# Fitting an antibody to a bacterial OsmC family protein

The target was a bacterial protein of the OsmC family, and the sequence used may represent one domain of it. The site combined exposed β-strands, a neighbouring helix and nearby loops. The binder was an antibody Fv, made of heavy and light variable domains.

Target sequence: MGTHQVLVDRPAPKGGADMGPMGGELFLAAVGGCFMSNLLAAIRARDSKISEVRTEVTGTIADSPARFEALELSIAAEGPDRDLLPHLVEIADRGCIMMNTLRGKLDVRLRIATPC

Starting antibody: VH: DVQLQESGPSLVKPSQTLSLTCSVTGDSIRYGYWSWIRKFPGNRLEYMGYVLSRETPNYNPSLKSRISITRDTSKNQYYLDLNSVTTEDTATYYCANTREFYWGQGTLVTVSA VL: DIVLTQSPATLSVTPGNSVSLSCRASQSVGFNLHWYQQKSHESPRLLIKYALIRASGIPSRFRGRGRGTRFRLSINSVETEDFGMYFCQQDEQRPYTFGGGTKLEIK

The predicted pose of the binder on its target:
């Protein structure tokens, strides 16, 4: 069984977490990177005219013990096909290993924005 | 299969505290957003607030001095307390998780002398 | 608070005809606008999530569109079970809010 490597060529989303800055930021970036890879694949597979795709991941920290209790992914994109974005986001969410792993262990929310 | 069920009194007198329970089956309330929403006569809906796994809930500012949403994870239940009710608090009360789009059946609470 | 204004307040339609319901937000909510149907004595039923996605089990005659501040719910070939209240709801910004509703009734 071979090793799997995923290269994400979009900037990692910035974290909002304040606890464990190196580890927490890497965790948020891993979630964002996994989601973004799935979203870009869905866009490409459907030849959607969507560009400037951004995923920002924000973590909410709980105390006792210190932990993430919620993640929010805020997705934005541009292009003439951007009205497809909610459907493409749903496809990416269903196919994302990280989202599927985390769902049911902490609250994961998708927010689909329109950039300014 | 997730189910939410409201329970509590259907009649409350003015100035008393309205107390409701939401019993959840098929999912743990330890995680996620667990909320209370009410529908007034005349079909106006109000999002009252929610609680996360943290102890600090998020309340609608219009209610924040009167409302408390708490939970008991061992019973998989969460609660609404609304203090100092008036007849204007007469409504159907729903428990819900609006992030996953689950709703209870609703319970009518009438505030009347 | 983000105010959601639904119009019309009441919409009378003969079954078989098509209708379109409006929801306008006082500031942008992106795609974070959801549509519910509520019949008498029932809980709200999710129809459309994220402005555009039909919820599981919702007939294809329901269609959402819009983004930002202007949203519409279309019902093609209205059926008798479609009569009732329709609400839009935003979860972009706390406090989360609902529109005032549109009553769909038989003409």
């Amino acid at each position: 069984m071979g090793t799997h490597q995923v290269l994400v060529d979009r900037p990692a989303p910035k974290g909002g977490a304040d606890m464990g800055p190196m580890g927490g930021e890497l965790f948020l970036a891993a979630v964002g990177g996994c989601f973004m890879s799935n979203l870009l694949a869905a866009i490409r597979a459907r030849d959607s005219k969507i560009s400037e795709v951004r995923t920002e991941v924000t973590g909410t920290i709980a105390d006792s013990p210190a932990r993430f209790e919620a993640l929010e992914l805020s997705i934005a994109a541009e292009g003439p096909d951007r009205d497809l974005l909610p459907h493409l986001v749903e496809i990416a969410d269903r196919g994302c290993i990280m989202m599927n792993t985390l769902r049911g262990k902490l609250d994961v929310r998708l927010r689909i924005a329109t950039p300014c | 299969d997730v189910q939410l069920q409201e329970s509590g009194p259907s009649l409350v007198k003015p100035s008393q505290t309205l107390s409701l329970t939401c019993s959840v089956t098929g999912d743990s309330i330890r995680y996620g957003y667990w909320s209370w929403i009410r529908k007034f006569p005349g079909n106006r809906l109000e999002y009252m607030g929610y609680v996360l796994s943290r102890e600090t809930p998020n309340y609608n500012p219009s209610l924040k001095s009167r409302i408390s949403i708490t939970r008991d994870t061992s019973k998989n239940q969460y609660y609404l307390d609304l203090n100092s009710v008036t007849t204007e608090d007469t409504a159907t009360y729903y428990c819900a998780n609006t992030r996953e789009f689950y709703w209870g059946q609703g319970t009518l609470v009438t505030v009347s002398a | 608070d983000i105010v959601l204004t639904q119009s019309p307040a009441t919409l009378s339609v003969t079954p078989g005809n098509s209708v379109s319901l409006s929801c306008r937000a006082s500031q942008s909510v992106g795609f974070n606008l959801h549509w519910y149907q509520q019949k008498s004595h029932e809980s709200p039923r999710l129809l459309i999530k994220y402005a555009l996605i039909r919820a599981s089990g919702i007939p294809s005659r329901f269609r959402g569109r819009g983004r930002g501040t202007r949203f519409r719910l279309s019902i093609n070939s209205v059926e008798t079970e479609d009569f009732g209240m329709y609400f839009c709801q935003q979860d972009e910004q706390r406090p989360y809010t609902f529109g005032g509703g549109t009553k769909l009734e038989i003409k």

Residues are numbered sequentially along each chain, not by an antibody numbering scheme. Nothing here was measured: every structure and every effect on binding is a computed prediction. Each variant was built from the working design, meaning the best one up to that point, and compared with it.

## 1. Light p.Ile53Asp

Here light p.Ile53Asp sharply lowered predicted binding. Ile53, in CDR-L2, had rested against Pro86, His87 and Glu90 on the target's helix. With aspartate, the antibody could not be placed reliably, so there were no new contacts to inspect. The mutation traded a branched hydrocarbon for a negative charge near target Glu90, and both lost packing and repulsion were plausible costs. Ile53 stayed.

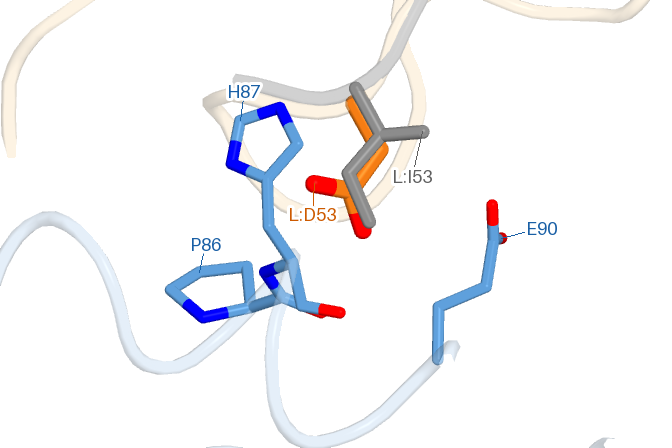
Light p.Ile53Asp overlaid on the earlier design's pose near target Pro86, His87 and Glu90, with the old side chain gray, the new one orange and target residues blue, as in all the close-ups. Dashes in these pictures mark polar contacts in a single prediction; the description keeps to bonds found in a majority of the models.

## 2. Light p.Asn32Ser

Once light p.Asn32Ser was introduced, the antibody was predicted to bind far more loosely. Asn32, in CDR-L1, had lain against target Arg111 and hydrogen-bonded to the backbone of target Ile112. The serine variant gave no dependable model of the complex. Serine can also form hydrogen bonds, but it is shorter and lacks the amide, so it may have been unable to reach the strand. The mutation was dropped.

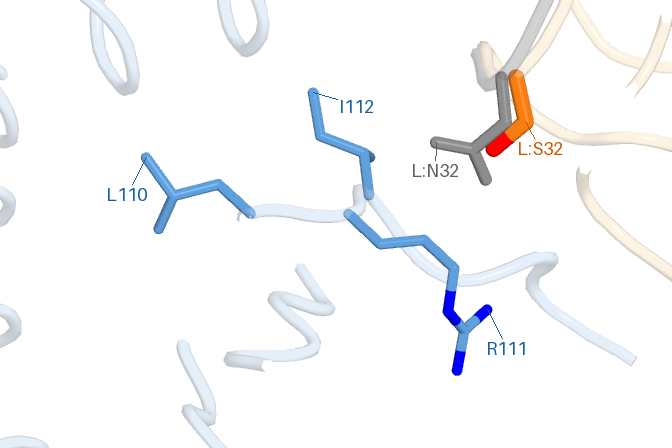
Light p.Asn32Ser beside target Leu110, Arg111 and Ile112.

## 3. Light p.Phe31Val

Light p.Phe31Val left predicted affinity greatly diminished relative to the working design. Phe31, also in CDR-L1, had touched target Asp83, Pro86, Ile112 and Thr114, while its backbone hydrogen-bonded to that of Ile112. With valine, the binding arrangement became uncertain. Valine is hydrophobic too, but probably too small to span helix and strand as the ring had. Phe31 was retained.

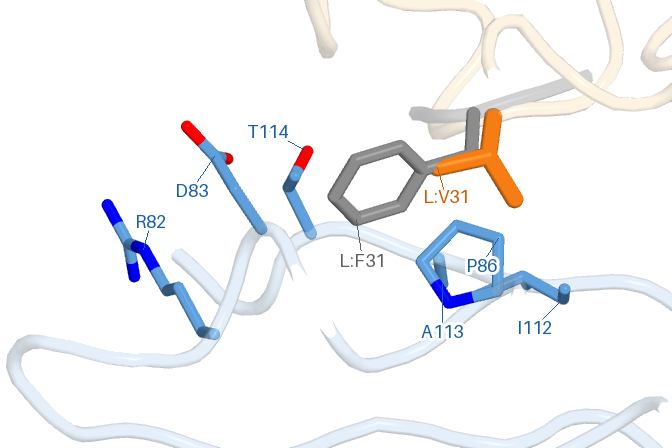
Light p.Phe31Val overlaid on the earlier design's pose, with target Arg82, Asp83, Pro86, Ile112, Ala113 and Thr114.

## 4. Heavy p.Leu52His

With heavy p.Leu52His, binding was expected to be much poorer. Leu52, in CDR-H2, had leaned on target Glu69, which also accepted a hydrogen bond from heavy Ser53. Histidine might seem a natural partner for glutamate, yet no trustworthy pose emerged. A flat, polar ring may have fitted poorly where a branched, nonpolar side chain had sat. The working design kept leucine.

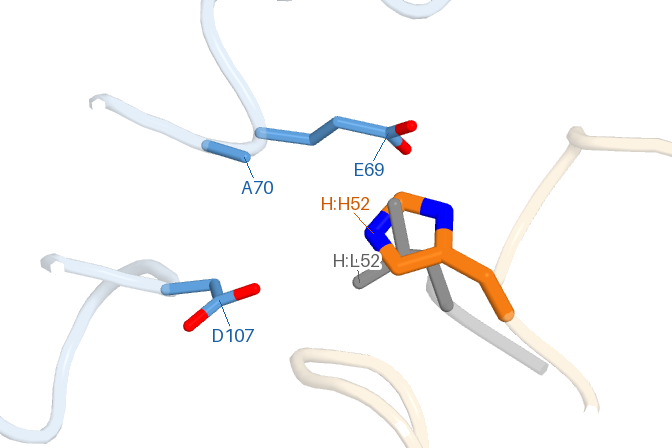
Heavy p.Leu52His near target Glu69, Ala70 and Asp107.

## 5. Heavy p.Tyr33Pro

For heavy p.Tyr33Pro, the computed verdict on binding was favorable. Tyr33, in CDR-H1, had sat against Asp107 on a target strand, and proline did the same. The differences lay around it. Heavy Tyr31 gained contact with target Gly104, heavy Leu52 with Asp107, and heavy Thr56 with Glu69. Heavy Glu100 also no longer lay close to the like charge of Asp107.

A smaller, more rigid residue may have let the heavy loops settle more snugly against the target. This variant became the working design.

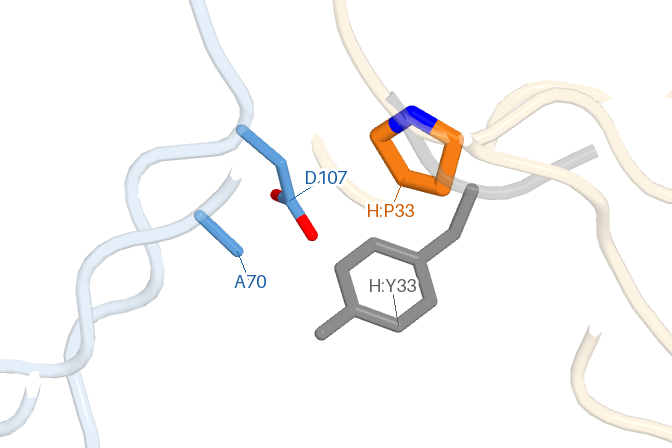
Heavy p.Tyr33Pro with target Ala70 and Asp107.

## 6. Heavy p.Pro33His

Introduced into this design, heavy p.Pro33His was a neutral change for predicted binding. Histidine took over proline's contact with target Asp107, with no other notable shifts. That argued against proline's rigidity being essential. Both residues are smaller than tyrosine, so shedding bulk was the simpler reading of the earlier gain. With no advantage from histidine, Pro33 remained.

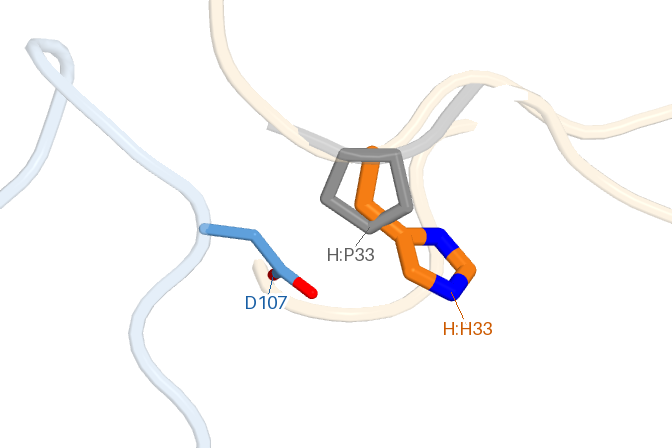
Heavy p.Pro33His next to target Asp107.

## 7. Heavy p.Arg99Asn

Here heavy p.Arg99Asn lowered predicted binding. Arg99, in CDR-H3, had formed a salt bridge with target Asp107 and lain along both that residue and target Arg109, despite sharing the latter's positive charge. Asparagine only grazed Arg109 and made no bond to Asp107. In this setting, losing the link to the aspartate apparently cost more than removing the repulsion saved. Arginine was kept.

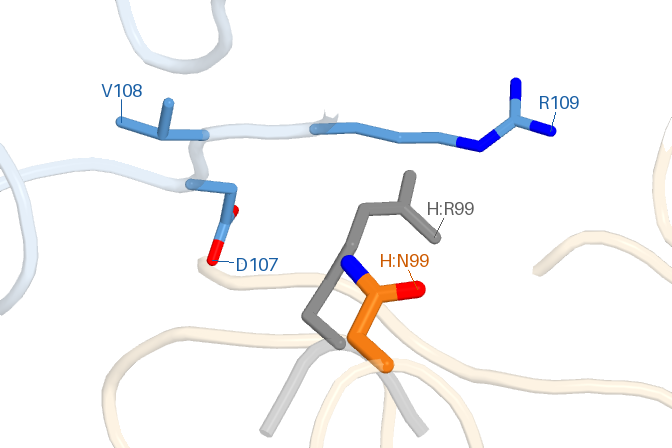
Heavy p.Arg99Asn alongside target Asp107, Val108 and Arg109.

## 8. Heavy p.Leu52Gln

With heavy p.Leu52Gln in place, the antibody was modelled as binding much more loosely. By now Leu52 touched both Glu69 and Asp107 of the target, and glutamine left the complex without a reliable pose. Like histidine, it offered hydrogen bonding in an acidic neighbourhood, to no avail. The position seemed to depend on nonpolar packing, which even charged residues can offer through their carbon atoms. Leucine stayed.

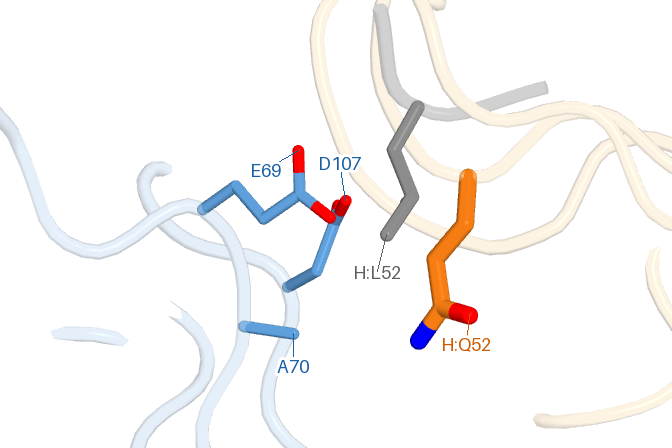
Heavy p.Leu52Gln near target Glu69, Ala70 and Asp107.

## 9. Heavy p.Gly32Arg

Heavy p.Gly32Arg improved predicted affinity over the working design. Gly32, in CDR-H1, had only brushed target Leu106 and Asp107, and arginine had no consistent contact with the target at all. Next door, however, heavy Tyr31 gained a backbone-to-backbone hydrogen bond with Asp107. Farther away, light Tyr50 lost some packing against target Leu110.

The benefit therefore looked indirect. Glycine leaves a backbone unusually free, and replacing it may have steadied the loop in a shape that could pair with the target strand. Whether that required arginine in particular was not tested. Arg32 joined Pro33 in the working design.

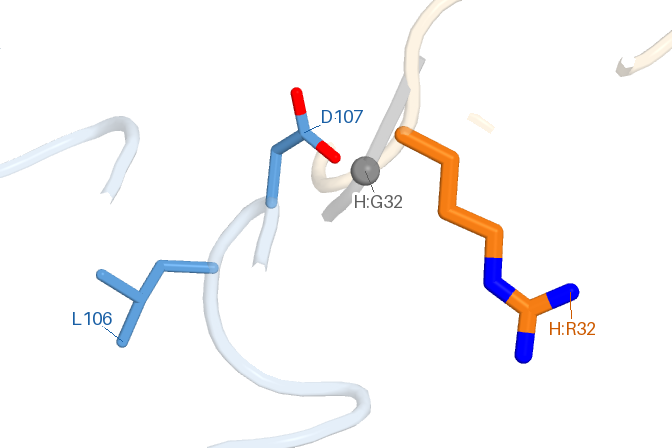
Heavy p.Gly32Arg with target Leu106 and Asp107.

## 10. Heavy p.Arg99Asn, with heavy Arg32 present

When heavy p.Arg99Asn was made in this newer background, binding was expected to be comparable. The salt bridge to target Asp107 again disappeared, along with the contact and like-charge pairing with target Arg109, but this time asparagine hydrogen-bonded to Asp107. Light Glu92 also gained packing against target Arg111, while light Arg94 came near the like charge of Arg109.

The same mutation had been costly before Arg32 arrived. Together, the two results suggested that keeping a bond to Asp107 mattered more than the charge at position 99, and that the shorter side chain could do so only in suitable surroundings. A tie left Arg99 in place.

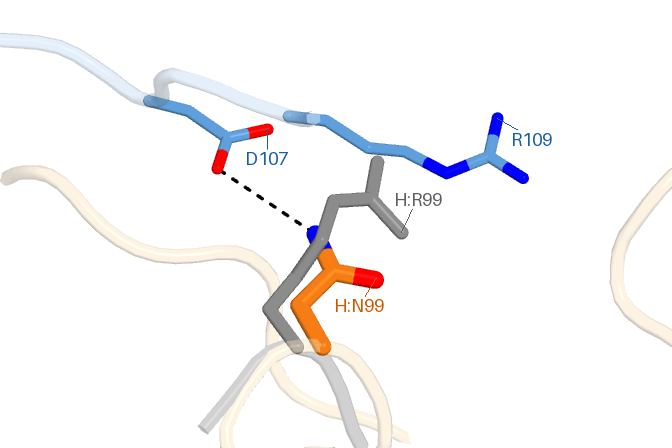
Heavy p.Arg99Asn beside target Asp107 and Arg109.

## 11. Light p.Leu52Val

Turning to light p.Leu52Val, the modelled effect on binding was favorable. This leucine, in CDR-L2, had touched Asp83 and Pro86 on the target helix. Valine kept Pro86 and exchanged Asp83 for His87, joining light Ile53 on the same patch. A compact, branched side chain may have fitted that surface better, enough to outweigh the loss of a hydrogen bond between light Ser28 and target Thr114. Val52 was carried forward.

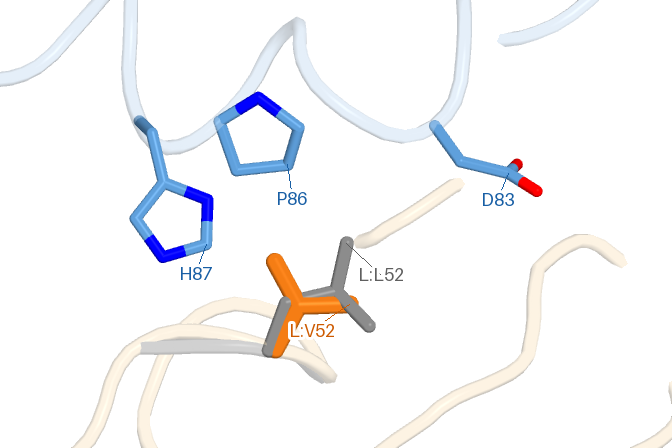
Light p.Leu52Val with target Asp83, Pro86 and His87.

## 12. Light p.Tyr50Met

In this design, light p.Tyr50Met was a setback for predicted binding. Tyr50, in CDR-L2, had hydrogen-bonded to the backbone of target Leu110 while resting on Ile112. Methionine preserved the hydrophobic contact but had no hydroxyl for the bond, which was the likeliest cause of the decline. Heavy Glu55 also came close to the like charge of target Glu69. The mutation was not kept.

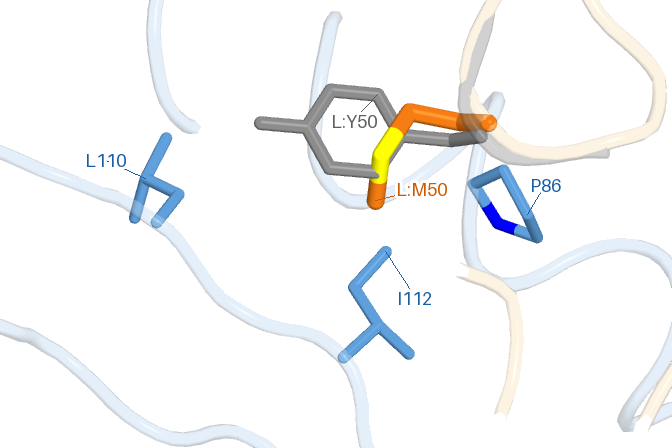
Light p.Tyr50Met near target Pro86, Leu110 and Ile112.

## 13. Light p.Tyr50Trp

Here light p.Tyr50Trp reduced computed binding. The larger ring covered more of the target, touching Pro86, Val89 and Leu110 as well as Ile112, but the hydrogen bond to the Leu110 backbone was gone. Methionine and tryptophan thus shared the same loss, and extra hydrophobic contact did not appear to replace a well-placed hydroxyl. Tyr50 remained.

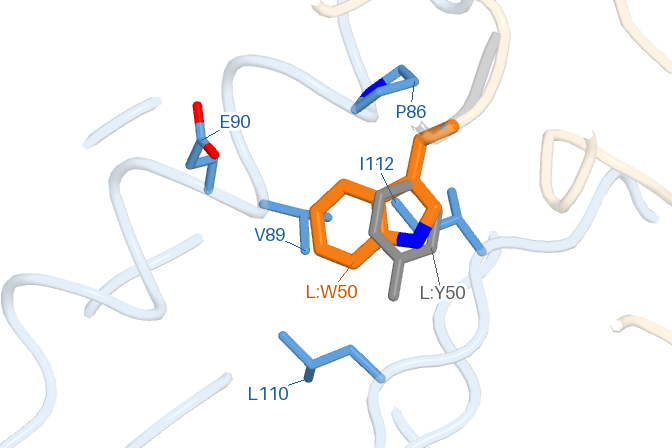
Light p.Tyr50Trp among target Pro86, Val89, Glu90, Leu110 and Ile112.

## 14. Light p.Gly30Met

Once light p.Gly30Met was made, predicted binding became far looser. Gly30, in CDR-L1, had skimmed target Ile112, Ala113 and Thr114. Methionine made fuller contact with Ile112 and Ala113, but its neighbours paid for it. Light Phe31 lost its backbone hydrogen bond to Ile112, light Asn32 its packing against target Arg111, and light Arg67 its packing against target Arg82.

The added side chain probably pushed or bent the loop out of alignment with the strand. Unlike heavy Gly32, this glycine seemed to be part of the fit, and it was retained.

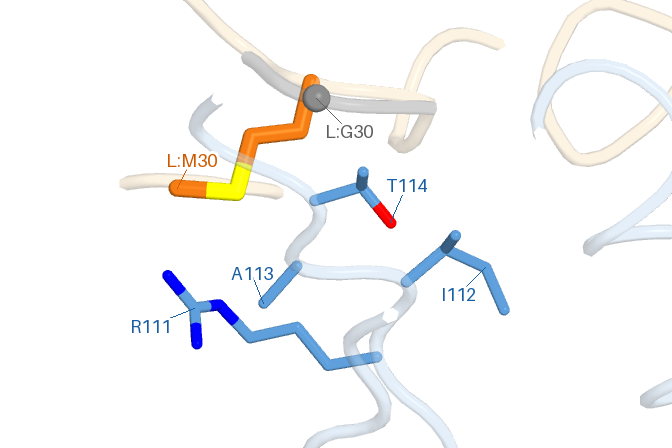
Light p.Gly30Met beside target Arg111, Ile112, Ala113 and Thr114.

## 15. Heavy p.Leu52Phe

Heavy p.Leu52Phe diminished predicted affinity relative to the working design. Phenylalanine touched target Glu69 and Asp107 just as leucine had, and light Glu92 gained packing against target Arg111, so the contacts did not explain the decline. The penalty was milder than with histidine or glutamine, though those were tried in earlier backgrounds. That was consistent with a preference for a nonpolar residue of leucine's size and shape. Leu52 stayed.

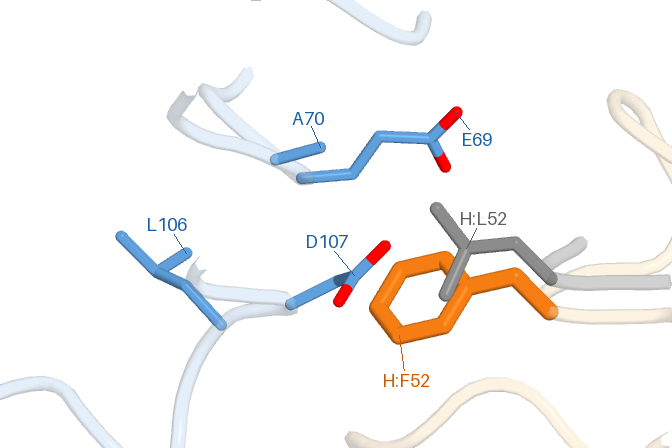
Heavy p.Leu52Phe with target Glu69, Ala70, Leu106 and Asp107.

## What this target wants from a binder

The best design carried heavy p.Gly32Arg/p.Tyr33Pro and light p.Leu52Val. It had a confidently modelled interface and was predicted to bind far better than the starting antibody.

Final antibody: VH: DVQLQESGPSLVKPSQTLSLTCSVTGDSIRYRPWSWIRKFPGNRLEYMGYVLSRETPNYNPSLKSRISITRDTSKNQYYLDLNSVTTEDTATYYCANTREFYWGQGTLVTVSA VL: DIVLTQSPATLSVTPGNSVSLSCRASQSVGFNLHWYQQKSHESPRLLIKYAVIRASGIPSRFRGRGRGTRFRLSINSVETEDFGMYFCQQDEQRPYTFGGGTKLEIK

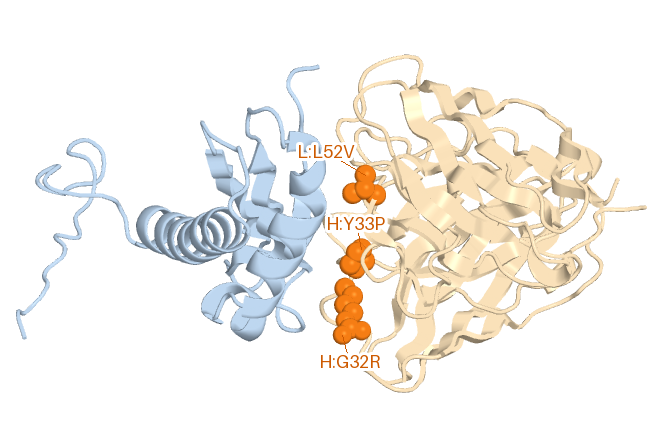
The whole final complex, with the target pale blue, the antibody pale orange and the side chains that differ from the start shown as orange spheres.

Above all, the predictions favored hydrogen bonds to the backbone of the target strand running from Asp107 to Ile112. Heavy Tyr31 and light Phe31 supplied these through their own backbones, joined by the amide of light Asn32 and the hydroxyl of light Tyr50. Light Phe31 also appeared to need its large ring, and light Gly30 its lack of a side chain.

On the helix around target Pro86 and His87, the models favored branched hydrophobic residues, with valine at light 52 and isoleucine at light 53. Salt bridges flanked these contacts, pairing light Lys49 with target Glu90, light Arg67 with Asp83 and light Glu92 with Arg111, although those positions were never varied.

Around target Glu69 and Asp107, the predictions favored leucine at heavy 52, proline or histidine over tyrosine at heavy 33, and arginine over glycine at heavy 32. Heavy 99 did best when bonded to Asp107, which arginine managed in both backgrounds compared.

The models argued against an acid at light 53, smaller residues at light 31 and 32, bulk at light 30, and polar or aromatic replacements at heavy 52. They also warned against gaining surface contact at the expense of a hydrogen bond to the target's backbone.